# Mutating a nanobody against a Nif11 domain-containing protein

The target was a Nif11 domain-containing protein from an Acidiferrobacteraceae bacterium.

Target sequence: MNVPRAIEFFEHLDSAPELKSQLSSGSSISEIIRIAGDAGFHFSEDDLRGALNKKILDASSLPRPWGWKVARELGLVRSGNN

Starting nanobody, numbered sequentially along the chain: QVQLVESGGSLVQPGGSLRLSCAASGRIDGLKIMGWFRQAPGKEREFVAAIKLEGDDTNYADSAKGRFTLSRDNTKNTVYLQMNSLKPDDTAVYYCAALKLQTDLLWEYYNEYWGQGTQVTVSS

Here is the predicted structure of the unmutated complex.
């Protein structure tokens, strides 16, 4: 479990525009994890889900432009129109 | 079912102020977060501000810090976005959003709800 390391990756992106540019709204979850790992931030898909959940619980912005898309793909956020 | 109704959008001059309101109704038990996003023509919807409905902690996008204040009344059903020192770049449809916590035996997740949007136009 390495949710804290995934959160550190989110924070690192704020000051790392070259790394941030490698991630887009089209990036796959596995690609995001691989790119983070290449930059020294090792975490699993479950850790990523936990980190996004932590940001949501804190009423914080998710990483742009991919964070909300990934939260939806992981089933963390779903449409409320039942 | 949760319904969100925004109000307060208007045409204002640069430097002006507006107060947006969002009222939540319906099955609102379990709402955890309410906030505001905005979308300018041809752009993606972007985060503006959000507030925790337990404890009132708030967070703002960098573009909003120092100019916008998110608050709510004590009923927990209505949030307000006070927008000061408005600039043309703030022109957008502003959407209220809410996240309602859902519990499965295996998983917790959020249902997202969105309002219809309220137009804010800042121009001379």
């Amino acid at each position: 479990m390495n949710v804290p390391r995934a959160i550190e990756f989110f924070e690192h992106l704020d000051s790392a525009p070259e790394l941030k540019s490698q991630l887009s709204s089209g990036s796959s979850i596995s690609e995001i994890i691989r790119i983070a790992g290449d930059a020294g931030f090792h975490f699993s898909e479950d850790d990523l889900r936990g980190a996004l959940n932590k940001k949501i619980l804190d009423a914080s912005s998710l990483p742009r432009p991919w964070g909300w898309k990934v939260a939806r793909e992981l089933g963390l956020v779903r449409s409320g129109n039942n | 079912q949760v319904q969100l109704v925004e109000s307060g959008g208007s045409l204002v001059q640069p430097g002006g102020s507006l107060r947006l309101s969002c009222a939540a109704s319906g099955r609102i038990d379990g709402l955890k977060i309410m906030g505001w996003f905005r979308q300018a023509p041809g752009k993606e919807r972007e985060f503006v501000a959000a507030i925790k409905l337990e404890g009132d902690d708030t967070n703002y996008a960098d573009s909003a810090k120092g100019r916008f204040t998110l608050s709510r009344d004590n009923t927990k059903n209505t949030v307000y976005l006070q927008m000061n020192s408005l600039k043309p770049d703030d022109t957008a449809v502003y959407y209220c959003a809410a996240l309602k916590l859902q519990t499965d035996l295996l998983w917790e997740y959020y249902n997202e709800y969105w309002g219809q949007g309220t137009q804010v136009t800042v121009s001379s």

All structures and effects on binding described here were computed, and none was tested by experiment.

Step 1. The starting design served as the first reference, and Y110L changed its CDR3 loop. The tyrosine hydrogen-bonded to target N53, lay against I56 and L76, and paired its backbone with L76 and R78. Of the reference and the Y110L variant, the better predicted binder was the reference, by far. The variant could not be placed on the target with confidence, suggesting that leucine was a poor substitute for a broad aromatic ring here.

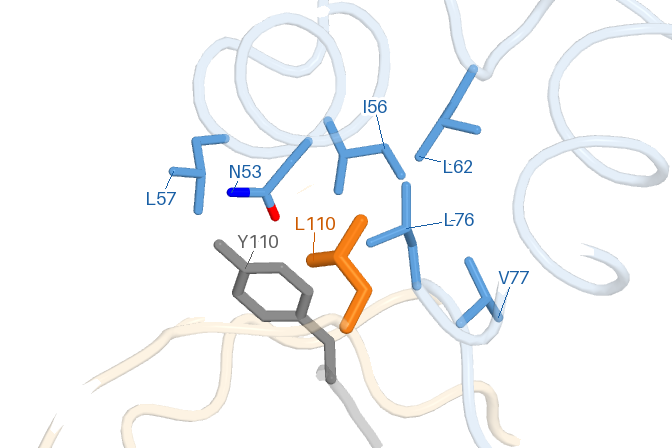
Y110L near target N53, I56, L57 and L76, with the old side chain in gray, the new one in orange and target residues in blue. Here and below, any dashes link polar atoms that lie close in one sampled model; some don't hold up in repeat predictions, and the text doesn't count them.

Step 2. Y113E replaced a CDR3 tyrosine that rested on target G80. Relative to the reference, Y113E was predicted to strongly disfavor complex formation, and it was dropped. The glutamate still touched G80. Glycine leaves the backbone exposed, and a flat ring probably covered that surface better than a charged group that prefers water.

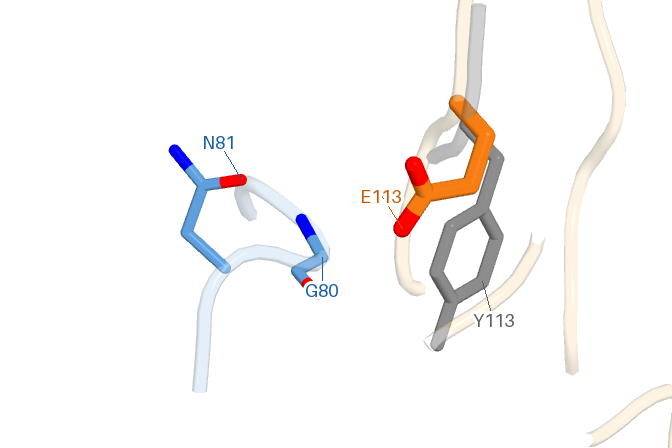
Y113E beside target G80 and N81.

Step 3. A50G removed a CDR2 methyl group that sat against target A59. As a result, predicted affinity was neither clearly gained nor lost, and the reference kept its alanine. Glycine only grazed target A59, while binder N59 picked up a hydrogen bond to target S60. The two small changes may have offset each other.

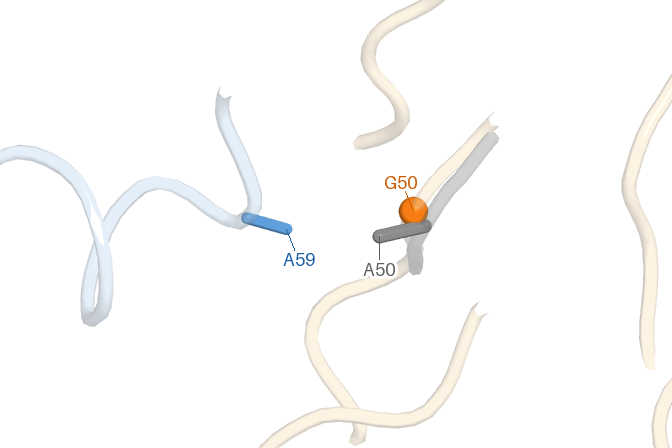
A50G next to target A59.

Step 4. I33V+W107E+Y109W altered CDR1 and CDR3 together. I33 had touched target A59, W107 had leaned on target R49, and Y109 had lain across target L76 and R78. With these mutations, the nanobody ended up binding better in the model and became the new reference. V33 and W109 kept their predecessors' partners, while E107 formed a salt bridge with target R78. Both the charge pair and the larger ring plausibly helped, though this step alone could not divide the credit.

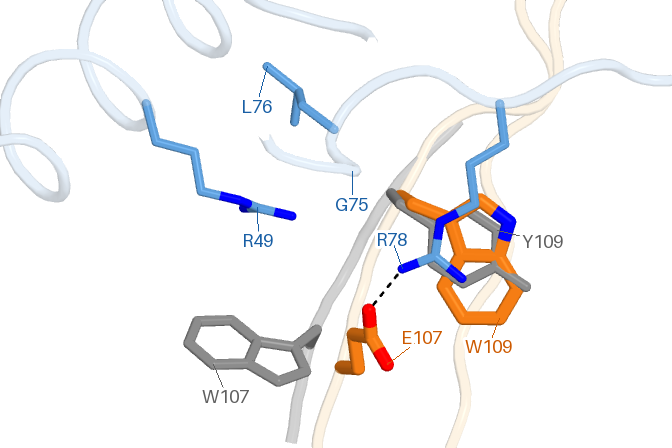
Y109W and W107E among target R49, G75, L76 and R78.

Step 5. W109Y put tyrosine back where tryptophan now covered target L76 and R78. The variant's computed affinity, compared with that of the reference, was far lower, so W109 stayed. No reliable bound structure emerged. The larger ring appeared important in this sequence, yet the starting design had docked with tyrosine, so the need probably depended on other binder residues.

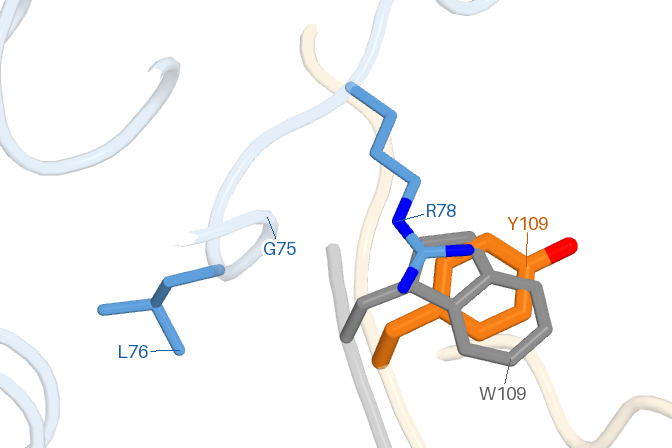
W109Y overlaid on the reference's pose, with target G75, L76 and R78.

Step 6. E112D shortened a CDR3 residue that made a salt bridge with target R72, touched V77 and shared backbone hydrogen bonds with R78 and G80. Of the reference and the E112D variant, neither was clearly the better predicted binder, and E112 was retained. Aspartate reproduced all those interactions, suggesting that the exact reach of the acid mattered little.

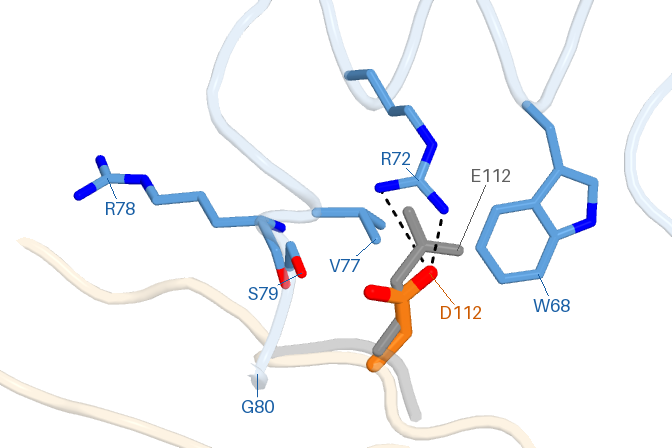
E112D with target R72, V77, R78 and G80.

Step 7. L106G+E108S+N111D changed CDR3. L106 had no consistent target partner, the backbone of E108 hydrogen-bonded to target R49, and N111 rested against target G80. Relative to the reference, the combination seemed to disfavor complex formation in the model and was discarded. S108 only brushed R49, D111 stayed on G80, and G106 found no lasting contact. The missing hydrogen bond, a loop loosened by glycine or the new charge at 111 could each have contributed.

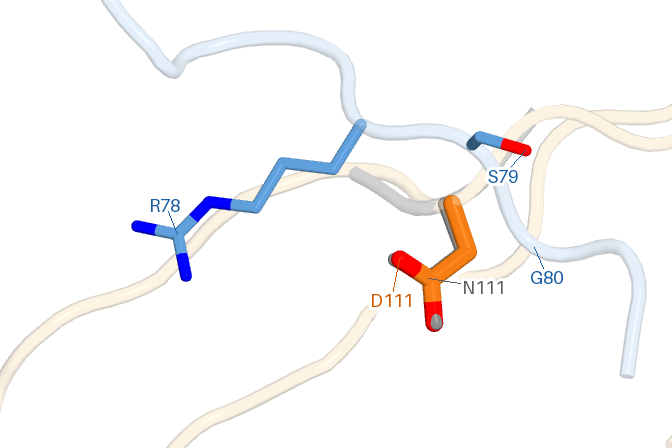
N111D beside target R78, S79 and G80.

Step 8. N59H replaced a CDR2 asparagine that hydrogen-bonded to the backbone of target D58 and A59 and nestled against A59 and S60. As a result, predicted affinity was lost, and the reference stood. Histidine touched and hydrogen-bonded to target D58 alone. Asparagine's compact amide, able both to donate and to accept hydrogen bonds, probably matched this loop's backbone better than the bulkier ring.

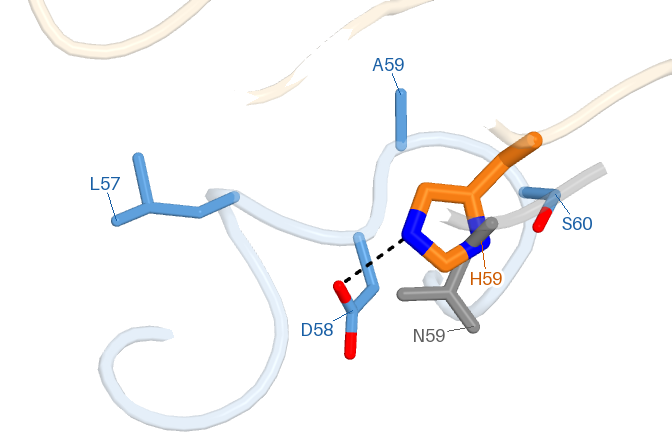
Binder mutation N59H facing target L57, D58, A59 and S60.

Step 9. K52V+W109L+Y110Q changed the CDR2 lysine lying against target D58, the tryptophan on target L76 and R78, and the tyrosine beside target N53, I56 and L76. As for this set, the nanobody ended up with far worse predicted binding, and it was rejected. Its placement was too uncertain for contacts to be read. Removing two adjacent aromatic rings was a likely cause, in line with steps 1 and 5, although K52V may have added to the loss.

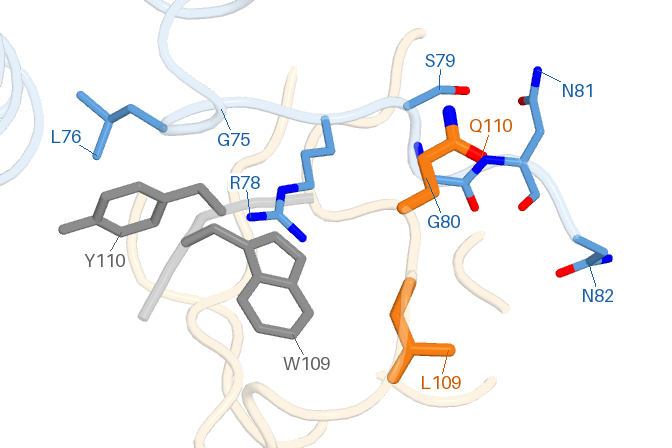
Y110Q and W109L overlaid on the reference's pose, with target L76, R78, S79 and G80.

Step 10. E107Q+W109Y+E112I replaced the glutamates paired with target R78 and R72, along with the tryptophan over L76 and R78. The variant's predicted affinity was far lower than that of the reference, which remained in place. Both salt bridges vanished: Q107 merely skimmed target G75, though I112 kept the backbone bonds and the V77 contact, and Y109 still met L76 and R78. Binder L99 also came away from target I56 and W68, and binder E108 lost its bond to R49. Scattered new contacts, such as binder E44 with target S25, apparently could not compensate. Lost charge pairing was a plausible cause, but W109Y had already been costly alone.

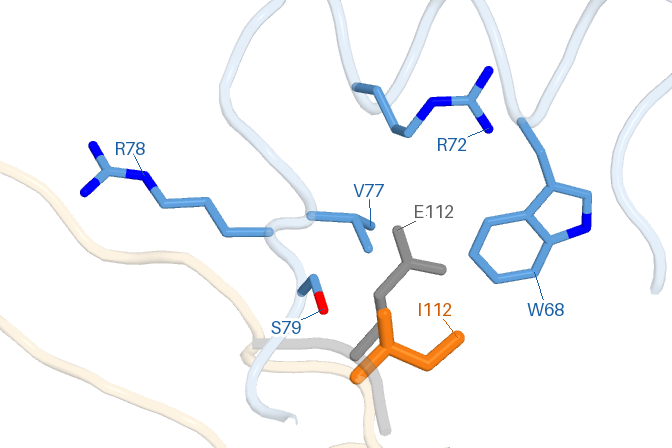
E112I with target W68, R72, V77 and R78.

Step 11. L53V+D57R+Y110F changed two CDR2 residues with no regular target contact and removed the hydroxyl from the tyrosine that hydrogen-bonded to target N53. Of the reference and this variant, the better predicted binder was the variant, which became the reference. F110 kept the backbone pairing and fitted against target N53, I56, L57 and L76. Binder V53 still had no partner, R57 lightly touched target D58 and A59, and E107 added a salt bridge to target R49. Binder F47 and L99 lost touch with target S60 and I56, respectively. Phenylalanine may have suited the largely hydrophobic patch, and swapping an acid for a base near target D58 may have helped, but neither was tested alone.

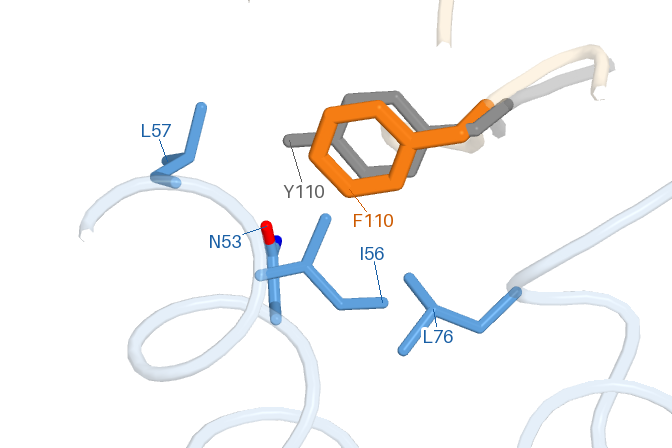
Y110F among target N53, I56, L57 and L76.

Step 12. I51L+L99T+E107D altered a CDR2 isoleucine that scarcely reached target A59, the CDR3 leucine against target W68, and the glutamate bridging target R49 and R78. Relative to the reference, the set was predicted to heavily disfavor complex formation and was not kept. Without a trustworthy bound structure, contacts could not explain the result. A small polar threonine might have covered W68 poorly, or the shorter acid might have fallen short of the arginines.

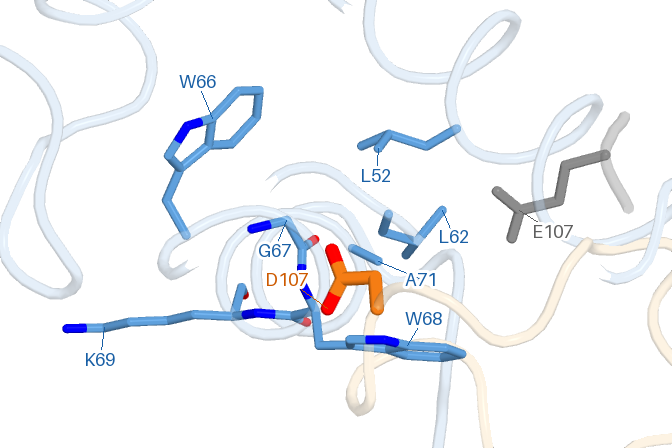
E107D overlaid on the reference's pose, with target residues including L62, W66, W68 and K69.

Step 13. L99F enlarged the residue that met target W68. As a result, predicted affinity was gained, and the variant became the reference. F99 stayed against W68, binder V33 now reached target L57, and binder F47 regained target S60, although E107 gave up its bridge to target R49. As the only mutation, L99F earned the credit. An aromatic ring probably offered the tryptophan a broader surface and may have settled the neighboring contacts.

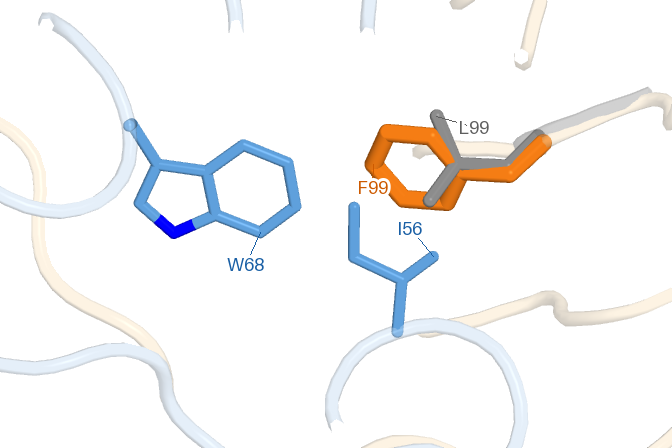
L99F beside target I56 and W68.

Step 14. W109Y was tried on the updated reference, where tryptophan still lay across target L76 and R78. This time the nanobody ended up binding about as well as before in the model, and W109 was kept. Tyrosine touched the same residues, and binder Q1 and V2 gained hydrogen bonds to target N82. The contrast with step 5 suggested that the mutations adopted since then had made the interface less dependent on the larger ring.

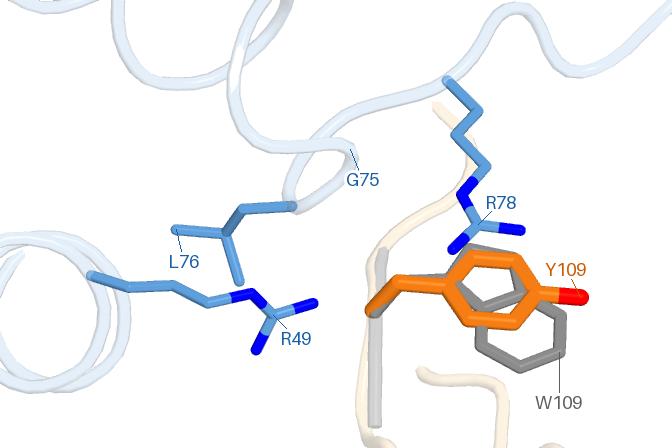
W109Y with target R49, G75, L76 and R78.

Step 15. K52N+F99L+N111D changed the residues resting on target D58, W68 and G80, respectively. The variant's expected affinity, compared with that of the reference, was lower, and it was set aside. L99 and D111 kept those partners, but N52 left D58 and only grazed target L57 and A59. Binder V33 traded target L57 for I56, F47 lost target S60, and Q1 and V2 bonded to target N82. Undoing step 13 probably explained some of the decline. N111D had now appeared in two unfavorable sets, though never alone.

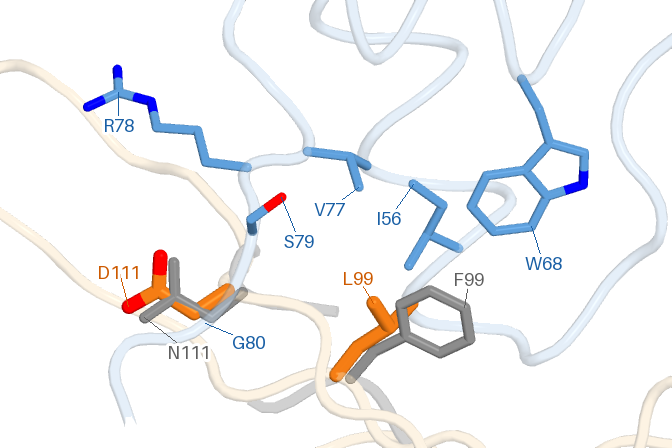
N111D and F99L with target I56, W68, S79 and G80.

Step 16. W109D put a small acid in place of the ring covering target L76 and R78. Of the two designs, the reference was by far the better predicted binder, and it was retained. The variant had no dependable placement on the target. Although aspartate can pair with arginine, this position seemed to need a broad surface against the leucine and the long arginine side chain.

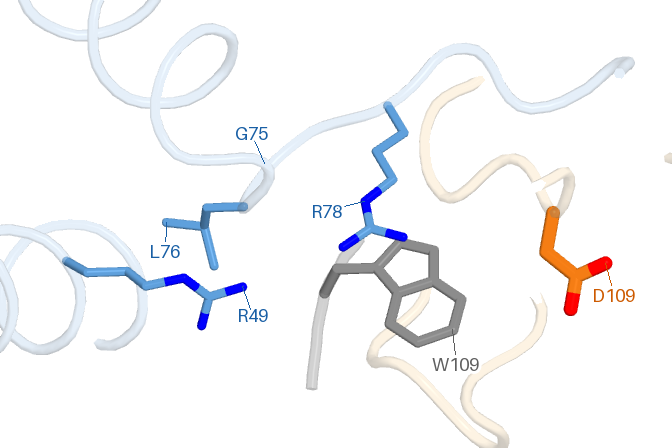
W109D overlaid on the reference's pose, with target R49, G75, L76 and R78.

The best design overall came from step 13. It carried I33V+L53V+D57R+L99F+W107E+Y109W+Y110F, had a confidently modeled interface, and was predicted to bind far better than the starting nanobody.

Final sequence: QVQLVESGGSLVQPGGSLRLSCAASGRIDGLKVMGWFRQAPGKEREFVAAIKVEGDRTNYADSAKGRFTLSRDNTKNTVYLQMNSLKPDDTAVYYCAAFKLQTDLLEEWFNEYWGQGTQVTVSS

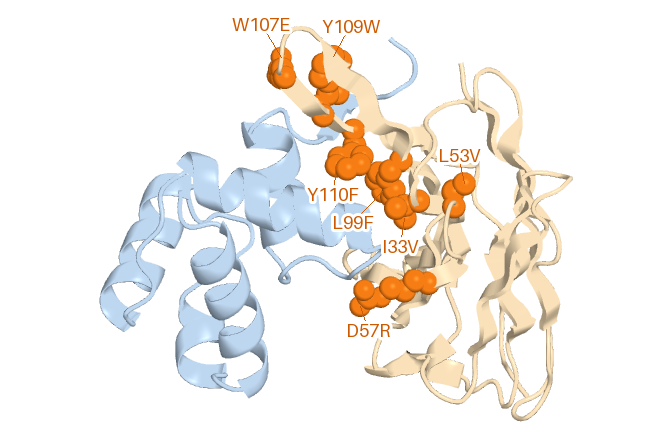
The final complex, with the target in pale blue, the binder in pale orange and side chains that differ from the start as orange spheres.

The predictions favored an interface carried mainly by CDR3, with binder positions 110 and 112 pairing their backbones with the target stretch from L76 to G80. Aromatic side chains did best around that pairing: F99 on target W68, F110 among target I56, L57 and L76, W109 across target L76 and R78, and Y113 over target G80. Tyrosine also served at 110, but at 109 it matched tryptophan only in the final background.

The favored designs placed acids at binder 107 and 112, facing target R78 and R72, and either glutamate or aspartate sufficed at 112. In CDR2, asparagine at 59 suited the backbone of the target loop around A59. The changes to avoid, by these predictions, were non-aromatic residues at 109 or 110, an acid at 113 and histidine at 59. Neutralizing the acids at 107 and 112 or making 99 small and polar also looked risky, though that evidence came only from combined mutations.